The starting design was a nanobody (VHH) directed at an HTH marR-type domain-containing protein, and it sat against that target using its framework as well as its CDR loops.

Target sequence: MRPVVSWMTKSDDAILEFLAHHGIALPPTAIAFNVENVSRPTIDRRLPKLEEAGLVKRYEDPQGYTEITDRGRDYLAGELDADDLEDVGDE

Starting binder sequence: QWQLVESGGGLVQAGGSLRLSCTASGFSISGYQMAWYRQTAGNEREWVAFISRRGRTVYAKSVKGRFTISRDNAKNTVYLQMNSLKPEDTAVYYCATLEHYSERTLKLHWGQGTPVTVSS

Structure prediction before any mutation:
Amino acid sequence: MRPVVSWMTKSDDAILEFLAHHGIALPPTAIAFNVENVSRPTIDRRLPKLEEAGLVKRYEDPQGYTEITDRGRDYLAGELDADDLEDVGDE
Amino acid sequence: QWQLVESGGGLVQAGGSLRLSCTASGFSISGYQMAWYRQTAGNEREWVAFISRRGRTVYAKSVKGRFTISRDNAKNTVYLQMNSLKPEDTAVYYCATLEHYSERTLKLHWGQGTPVTVSS
Repeated sequence: MRPVVSWMTKSDDAILEFLAHHGIALPPTAIAFNVENVSRPTIDRRLPKLEEAGLVKRYEDPQGYTEITDRGRDYLAGELDADDLEDVGDE
Repeated sequence: QWQLVESGGGLVQAGGSLRLSCTASGFSISGYQMAWYRQTAGNEREWVAFISRRGRTVYAKSVKGRFTISRDNAKNTVYLQMNSLKPEDTAVYYCATLEHYSERTLKLHWGQGTPVTVSS
């Protein structure tokens, strides 16, 4: 069971699930087009927070390409403690 | 040295089909995400399709439902089947692989490109 993390949203789960399913580095436009019910502005707001928590990795070149990390896969599998994630989100 | 060589481009009428091929040498594509990009004159290359190591695919909105990316790891080759072609699909098509280069950089290895012209 995935931990309940106070700063995380349902959009975060949808983004992470999409990235985990494909397992590749994708530009933000591909993520926004394929993640239902999550707007491009929401993608732009959430990816930095997910990166700060170590759940995704964002590249500077090509700019904005994003992929899920092993820690992000562990989150989806319910293998992380909420406490480990809450400390990142307090910022 | 990593090399990617595209082929199969040409002149085709709108509504027609083409199949592009990209053969790699110097590395095995089985370990890498592969992609097709395209470039029109005066513009940056834009992504068209991605395919994961395990064959999962992602398409640009403009081509979804018309183009199919596939891979044959045994032949070290990636394909782009392009159906229902439109004049706006006219571009030079590039095969690419994305290599994890550094913590902040994916290195794209490019082919030479194969030109596609779709006439009305």

All structures and changes in binding described here were computed, and none was measured in the lab. Residues are numbered sequentially along each chain, without an antibody numbering scheme.

At the centre, binder Gln33, Tyr37, Trp47, Phe50 and Leu98 met a largely hydrophobic target surface that included Ile24, Leu26, Pro27, Ala30 and Tyr65. On one side, CDR2 lay against target His21 and His22, while framework Lys61 and Lys64 rested on target Phe33. On the other, CDR3 ran along the target from Lys57 to Pro62 and reached Glu67. Each variant was compared with the best design so far, called the template.

## Variant 1: Val58Trp

Val58Trp, in CDR2, was expected to weaken binding greatly. The valine had nestled against target His22 and Leu26, and with tryptophan the binder could not be placed reliably. The indole was probably too large for this site. The starting design remained the template.

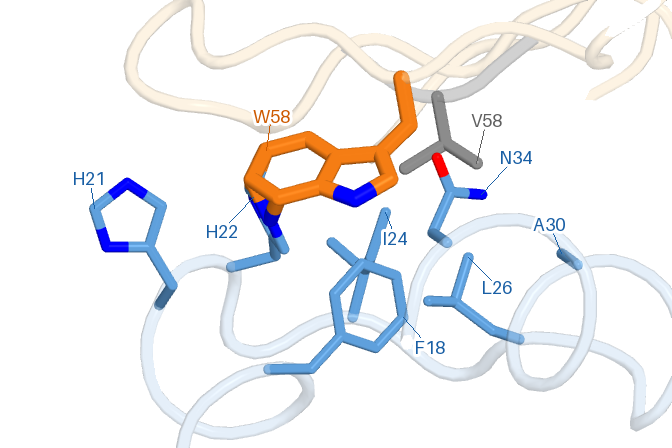
Val58Trp, with the old side chain in gray, the new one in orange and target residues, including Phe18, His22 and Leu26, in blue. In every panel, a dashed line is a polar contact in that particular model; only those that persist from model to model count as bonds in the text.

## Variant 2: Leu106Phe

Predicted engagement of the target by the Leu106Phe variant waned sharply. This CDR3 leucine had lain against target Tyr59, Pro62 and Tyr65, with its backbone hydrogen-bonded to that of Asp61. The variant gave no trustworthy structure of the complex, suggesting that a rigid ring fitted poorly where a branched side chain had sat. Leucine was kept.

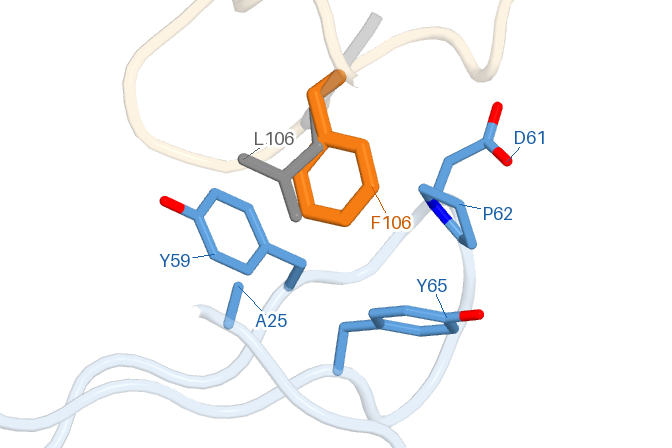
Leu106Phe among target Ala25, Tyr59, Asp61, Pro62 and Tyr65.

## Variant 3: Glu103Asp

Modelled binding of the target deteriorated after Glu103Asp in CDR3. The glutamate had formed a salt bridge and a backbone hydrogen bond with target Lys57. Aspartate keeps the charge with less reach, but the variant's placement was too uncertain to show whether reach was the problem. The template was unchanged.

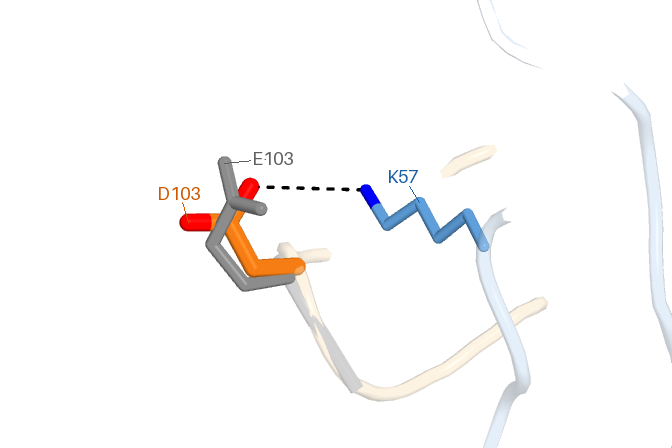
Glu103Asp beside target Lys57.

## Variant 4: Arg104Phe

Arg104Phe was expected to leave binding about as it was. The CDR3 arginine had formed a salt bridge with target Glu60 and paired its backbone with those of Glu60 and Asp61. The variant docked differently, with the phenylalanine only grazing target His21, so the result said little about phenylalanine at the original site. It was not adopted.

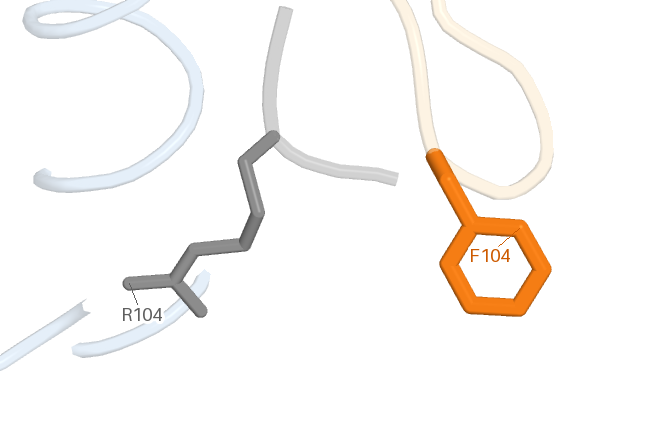
Arg104Phe with the old binder laid onto the new pose and no target residue close enough to be drawn.

## Variant 5: His100Arg

Computed engagement of the target by the His100Arg variant intensified greatly. The CDR3 histidine had hydrogen-bonded to target Tyr59 and Glu67. Arginine still lay against Glu67 and now formed a salt bridge with it, while binder Leu106 gained contact with target Ala25. A long, reliably positive side chain probably suited the carboxylate better than a mostly neutral imidazole. This variant became the template.

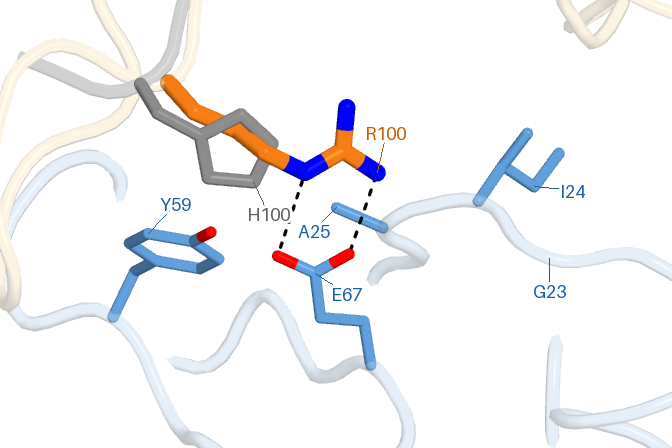
His100Arg with target Gly23, Ile24, Ala25, Tyr59 and Glu67.

## Variant 6: Leu106Phe with Arg100

On the new template, predicted binding deteriorated severely after Leu106Phe. Phenylalanine kept the contact with target Tyr59 and the backbone bond to Asp61, but lost Ala25, Pro62 and Tyr65. Binder Arg100 also lost its packing against target Glu67, and binder Arg104 its backbone bond to Asp61. New contacts elsewhere, with target Phe18, Ile24 and Pro62, evidently did not compensate. The larger ring appeared to unsettle CDR3, and leucine stayed.

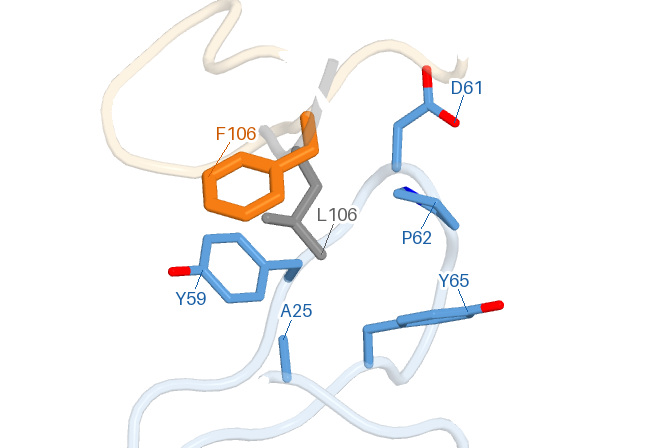
Leu106Phe with target Ala25, Tyr59, Asp61, Pro62 and Tyr65.

## Variant 7: Arg56Leu

Arg56Leu, in CDR2, was expected to improve binding. Leucine preserved the packing against target His21 and His22 while giving up the arginine's hydrogen bond to the His21 backbone. Binder Arg100 also ceased to pack against target Glu67. These losses did not explain the gain, though a compact nonpolar side chain may suit the histidine rings better than a flexible charged one. Leu56 joined Arg100 in the template.

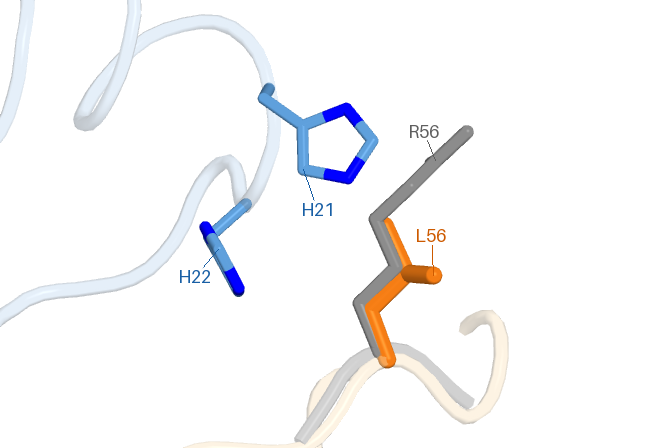
Arg56Leu beside target His21 and His22.

## Variant 8: Thr57Leu

Engagement of the target by the Thr57Leu variant was predicted to wane. The backbone of this CDR2 threonine had hydrogen-bonded to target His22, whereas leucine only brushed that residue. Threonine may have held the main chain in a shape suited to the bond, and it was retained.

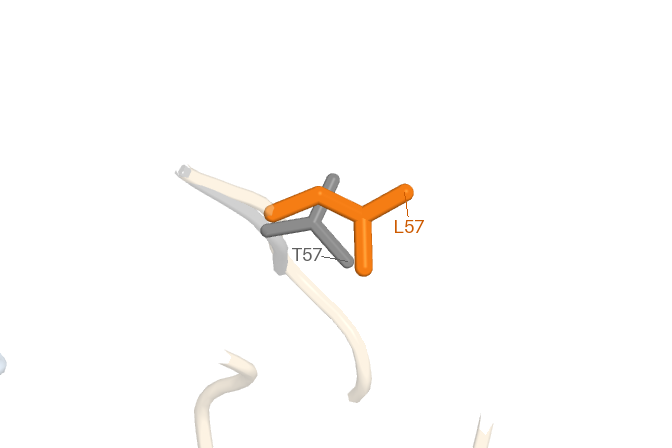
Thr57Leu, with no target residue near enough to be drawn.

## Variant 9: Arg104Lys

Computed binding remained comparable after Arg104Lys. Lysine kept the salt bridge with target Glu60 and the backbone bonds to Glu60 and Asp61. It lacked the bridge to target Glu51 that arginine made in this template, while binder Arg100 regained its packing against target Glu67. Either positive residue seemed adequate, and arginine stayed.

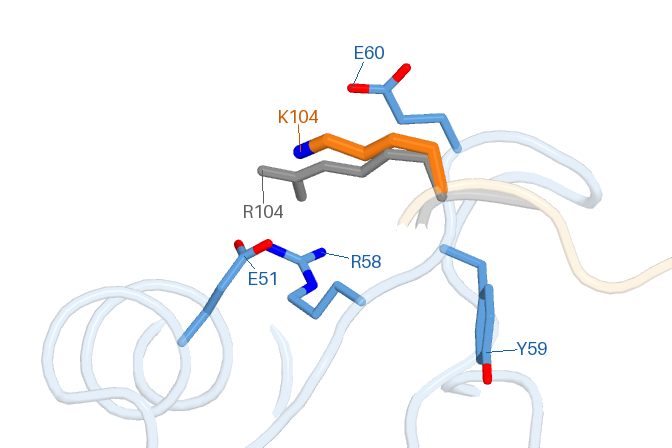
Arg104Lys with target Glu51, Arg58, Tyr59 and Glu60.

## Variant 10: Glu103Lys

Glu103Lys was expected to leave binding essentially as it was. In this template the glutamate only skimmed target Lys57 and Tyr59, and lysine did the same. Tolerance of a reversed charge suggested that the original salt bridge was dispensable here, leaving the earlier aspartate result unexplained. The substitution was not carried forward.

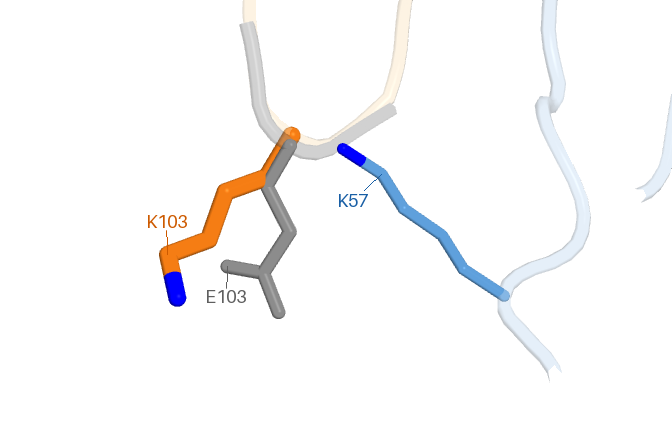
Glu103Lys beside target Lys57.

## Variant 11: Arg100Tyr

Modelled engagement of the target by the Arg100Tyr variant fell steeply. The salt bridge with target Glu67 disappeared, tyrosine made only glancing contact with target Tyr59, and binder Leu106 lost target Ala25. Together with the histidine comparison, this pointed to a need for positive charge within reach of Glu67. Arg100 was kept.

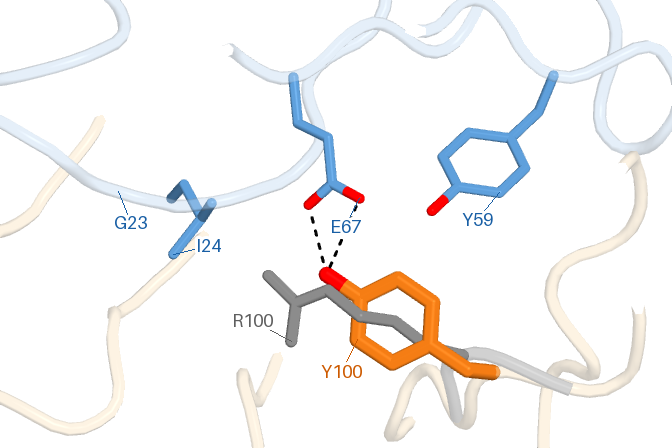
Arg100Tyr with target Gly23, Ile24, Tyr59 and Glu67.

## Variant 12: Arg54Met

Predicted binding stayed much the same after Arg54Met in CDR2. The arginine had hydrogen-bonded to the backbone of target His21, and methionine found no consistent partner. That bond apparently contributed little, as is common when water can take its place. The template did not change.

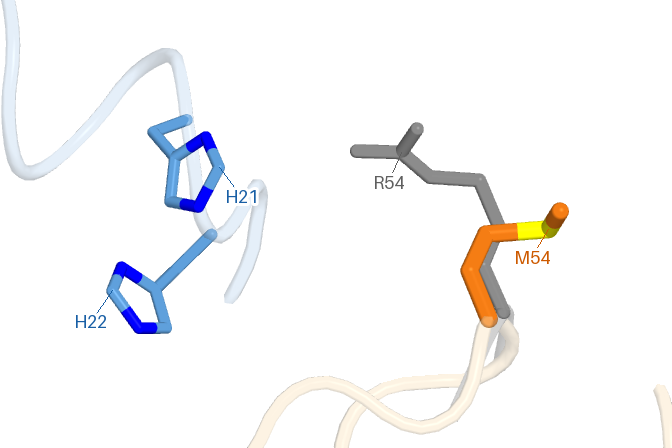
Arg54Met near target His21 and His22.

## Variant 13: Ser102Gly

Ser102Gly, in CDR3, was expected to make little difference to binding. Serine and glycine alike had only marginal contact with target Lys57 and Tyr59, so the hydroxyl probably did little at the interface. Serine remained in the template.

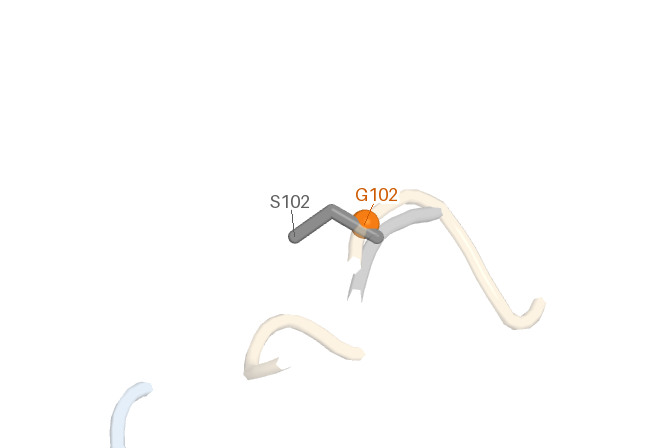
Ser102Gly, with no target residue close enough to be shown.

## Variant 14: Arg53Pro

Predicted engagement of the target by the Arg53Pro variant intensified. The CDR2 arginine had made no lasting contact, and proline only lightly touched target Ile24. Binder Arg100 regained its packing against target Glu67, but that had also happened with Arg104Lys to no clear benefit. The contacts thus explained little, although proline may have stiffened the loop in a favorable shape. This variant became the template.

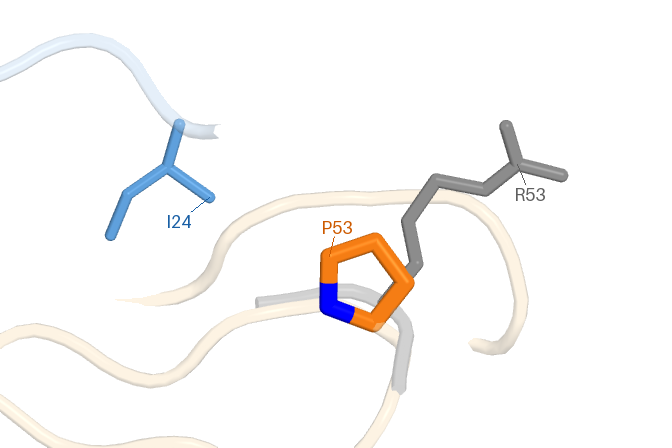
Arg53Pro near target Ile24.

## Variant 15: Val58His

Computed binding deteriorated drastically after Val58His. Where valine had fitted against target His22 and Leu26, histidine left the binder without a dependable position on the target. A larger, more polar ring was probably a poor match for this close nonpolar contact. Valine was retained.

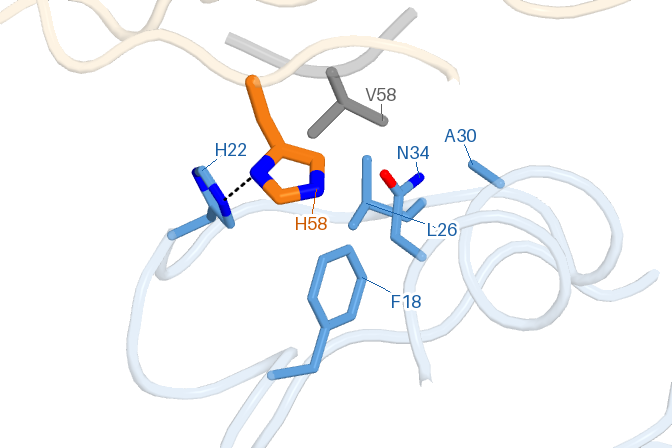
Val58His among target Phe18, His22, Leu26, Ala30 and Asn34.

## Variant 16: Thr105His

Thr105His, in CDR3, was expected to leave binding roughly unchanged. Both residues rested against target Asp61, and histidine added a hydrogen bond to it. The new bond may only have repaid the cost of displacing water. Threonine stayed.

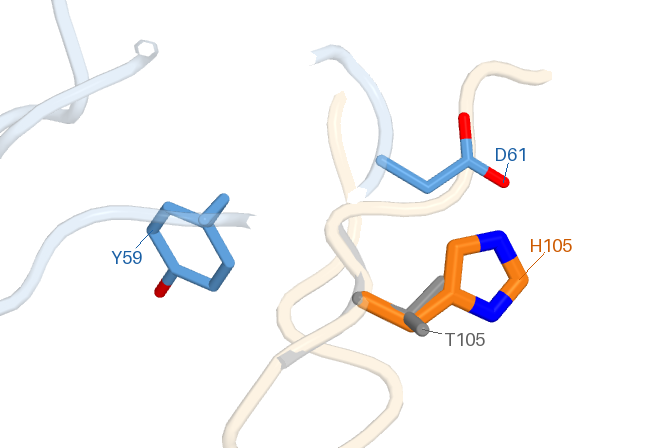
Thr105His with target Tyr59 and Asp61.

## Variant 17: Val58Gln

Modelled engagement of the target by the Val58Gln variant dropped sharply. No reliable arrangement of the complex emerged once the valine against target His22 and Leu26 was replaced. Glutamine is flexible, yet it fared like tryptophan and histidine, suggesting that the site called for a side chain both small and nonpolar. The template stood.

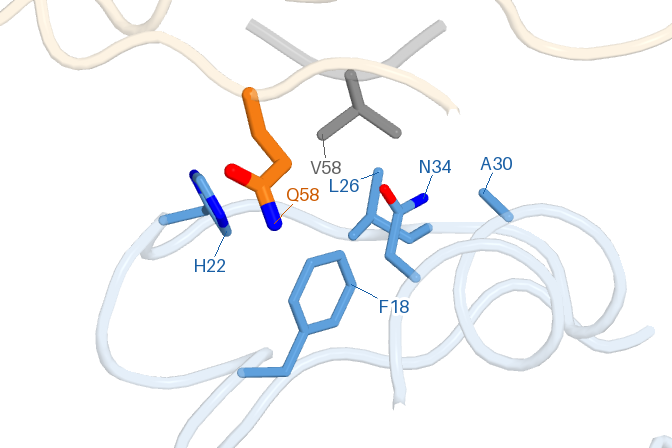
Val58Gln among target Phe18, His22, Leu26, Ala30 and Asn34.

## The resulting design

The best design overall was variant 14, which carried Arg53Pro, Arg56Leu and His100Arg. It was predicted to bind far better than the starting design, and its interface was modelled with confidence.

Final binder sequence: QWQLVESGGGLVQAGGSLRLSCTASGFSISGYQMAWYRQTAGNEREWVAFISPRGLTVYAKSVKGRFTISRDNAKNTVYLQMNSLKPEDTAVYYCATLERYSERTLKLHWGQGTPVTVSS

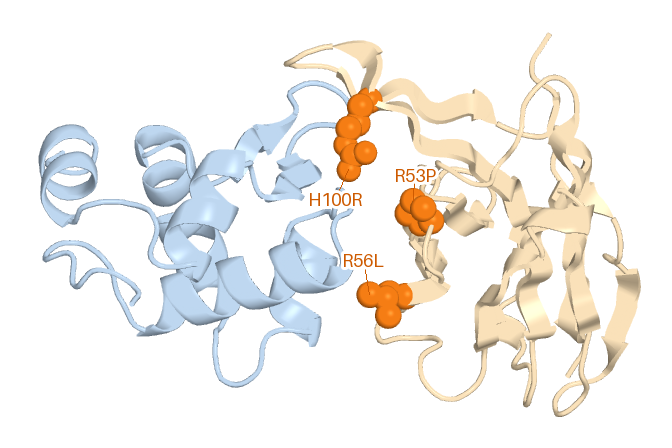
The whole final complex, with the target in pale blue, the binder in pale orange and the side chains that differ from the start as orange spheres.

## What the target wants from a binder

The predictions were most sensitive to binder positions 58, 100 and 106. At 100 they favored arginine, which formed a salt bridge with target Glu67 and, in the final design, a hydrogen bond to the target Gly23 backbone. At 58 they favored a small nonpolar valine against target His22 and Leu26, and at 106 a leucine fitted among target Ala25, Tyr59, Pro62 and Tyr65.

Elsewhere in CDR2, they favored leucine at 56 against target His21 and His22, threonine at 57 with its backbone bond to His22, and proline at 53. Binder Gln33, Tyr37, Trp47, Phe50, Lys61, Lys64, Leu98 and Leu108 made the same contacts in the starting and final designs, but were never varied, so their importance was untested. Binder positions 54, 102, 104 and 105 tolerated the substitutions tried without gain, although phenylalanine at 104 changed the pose, and position 103 accepted lysine.

The choices to avoid, on these predictions, were aspartate at 103, leucine at 57 and, above all, larger or more polar side chains at 58, phenylalanine at 106 and loss of the positive charge at 100.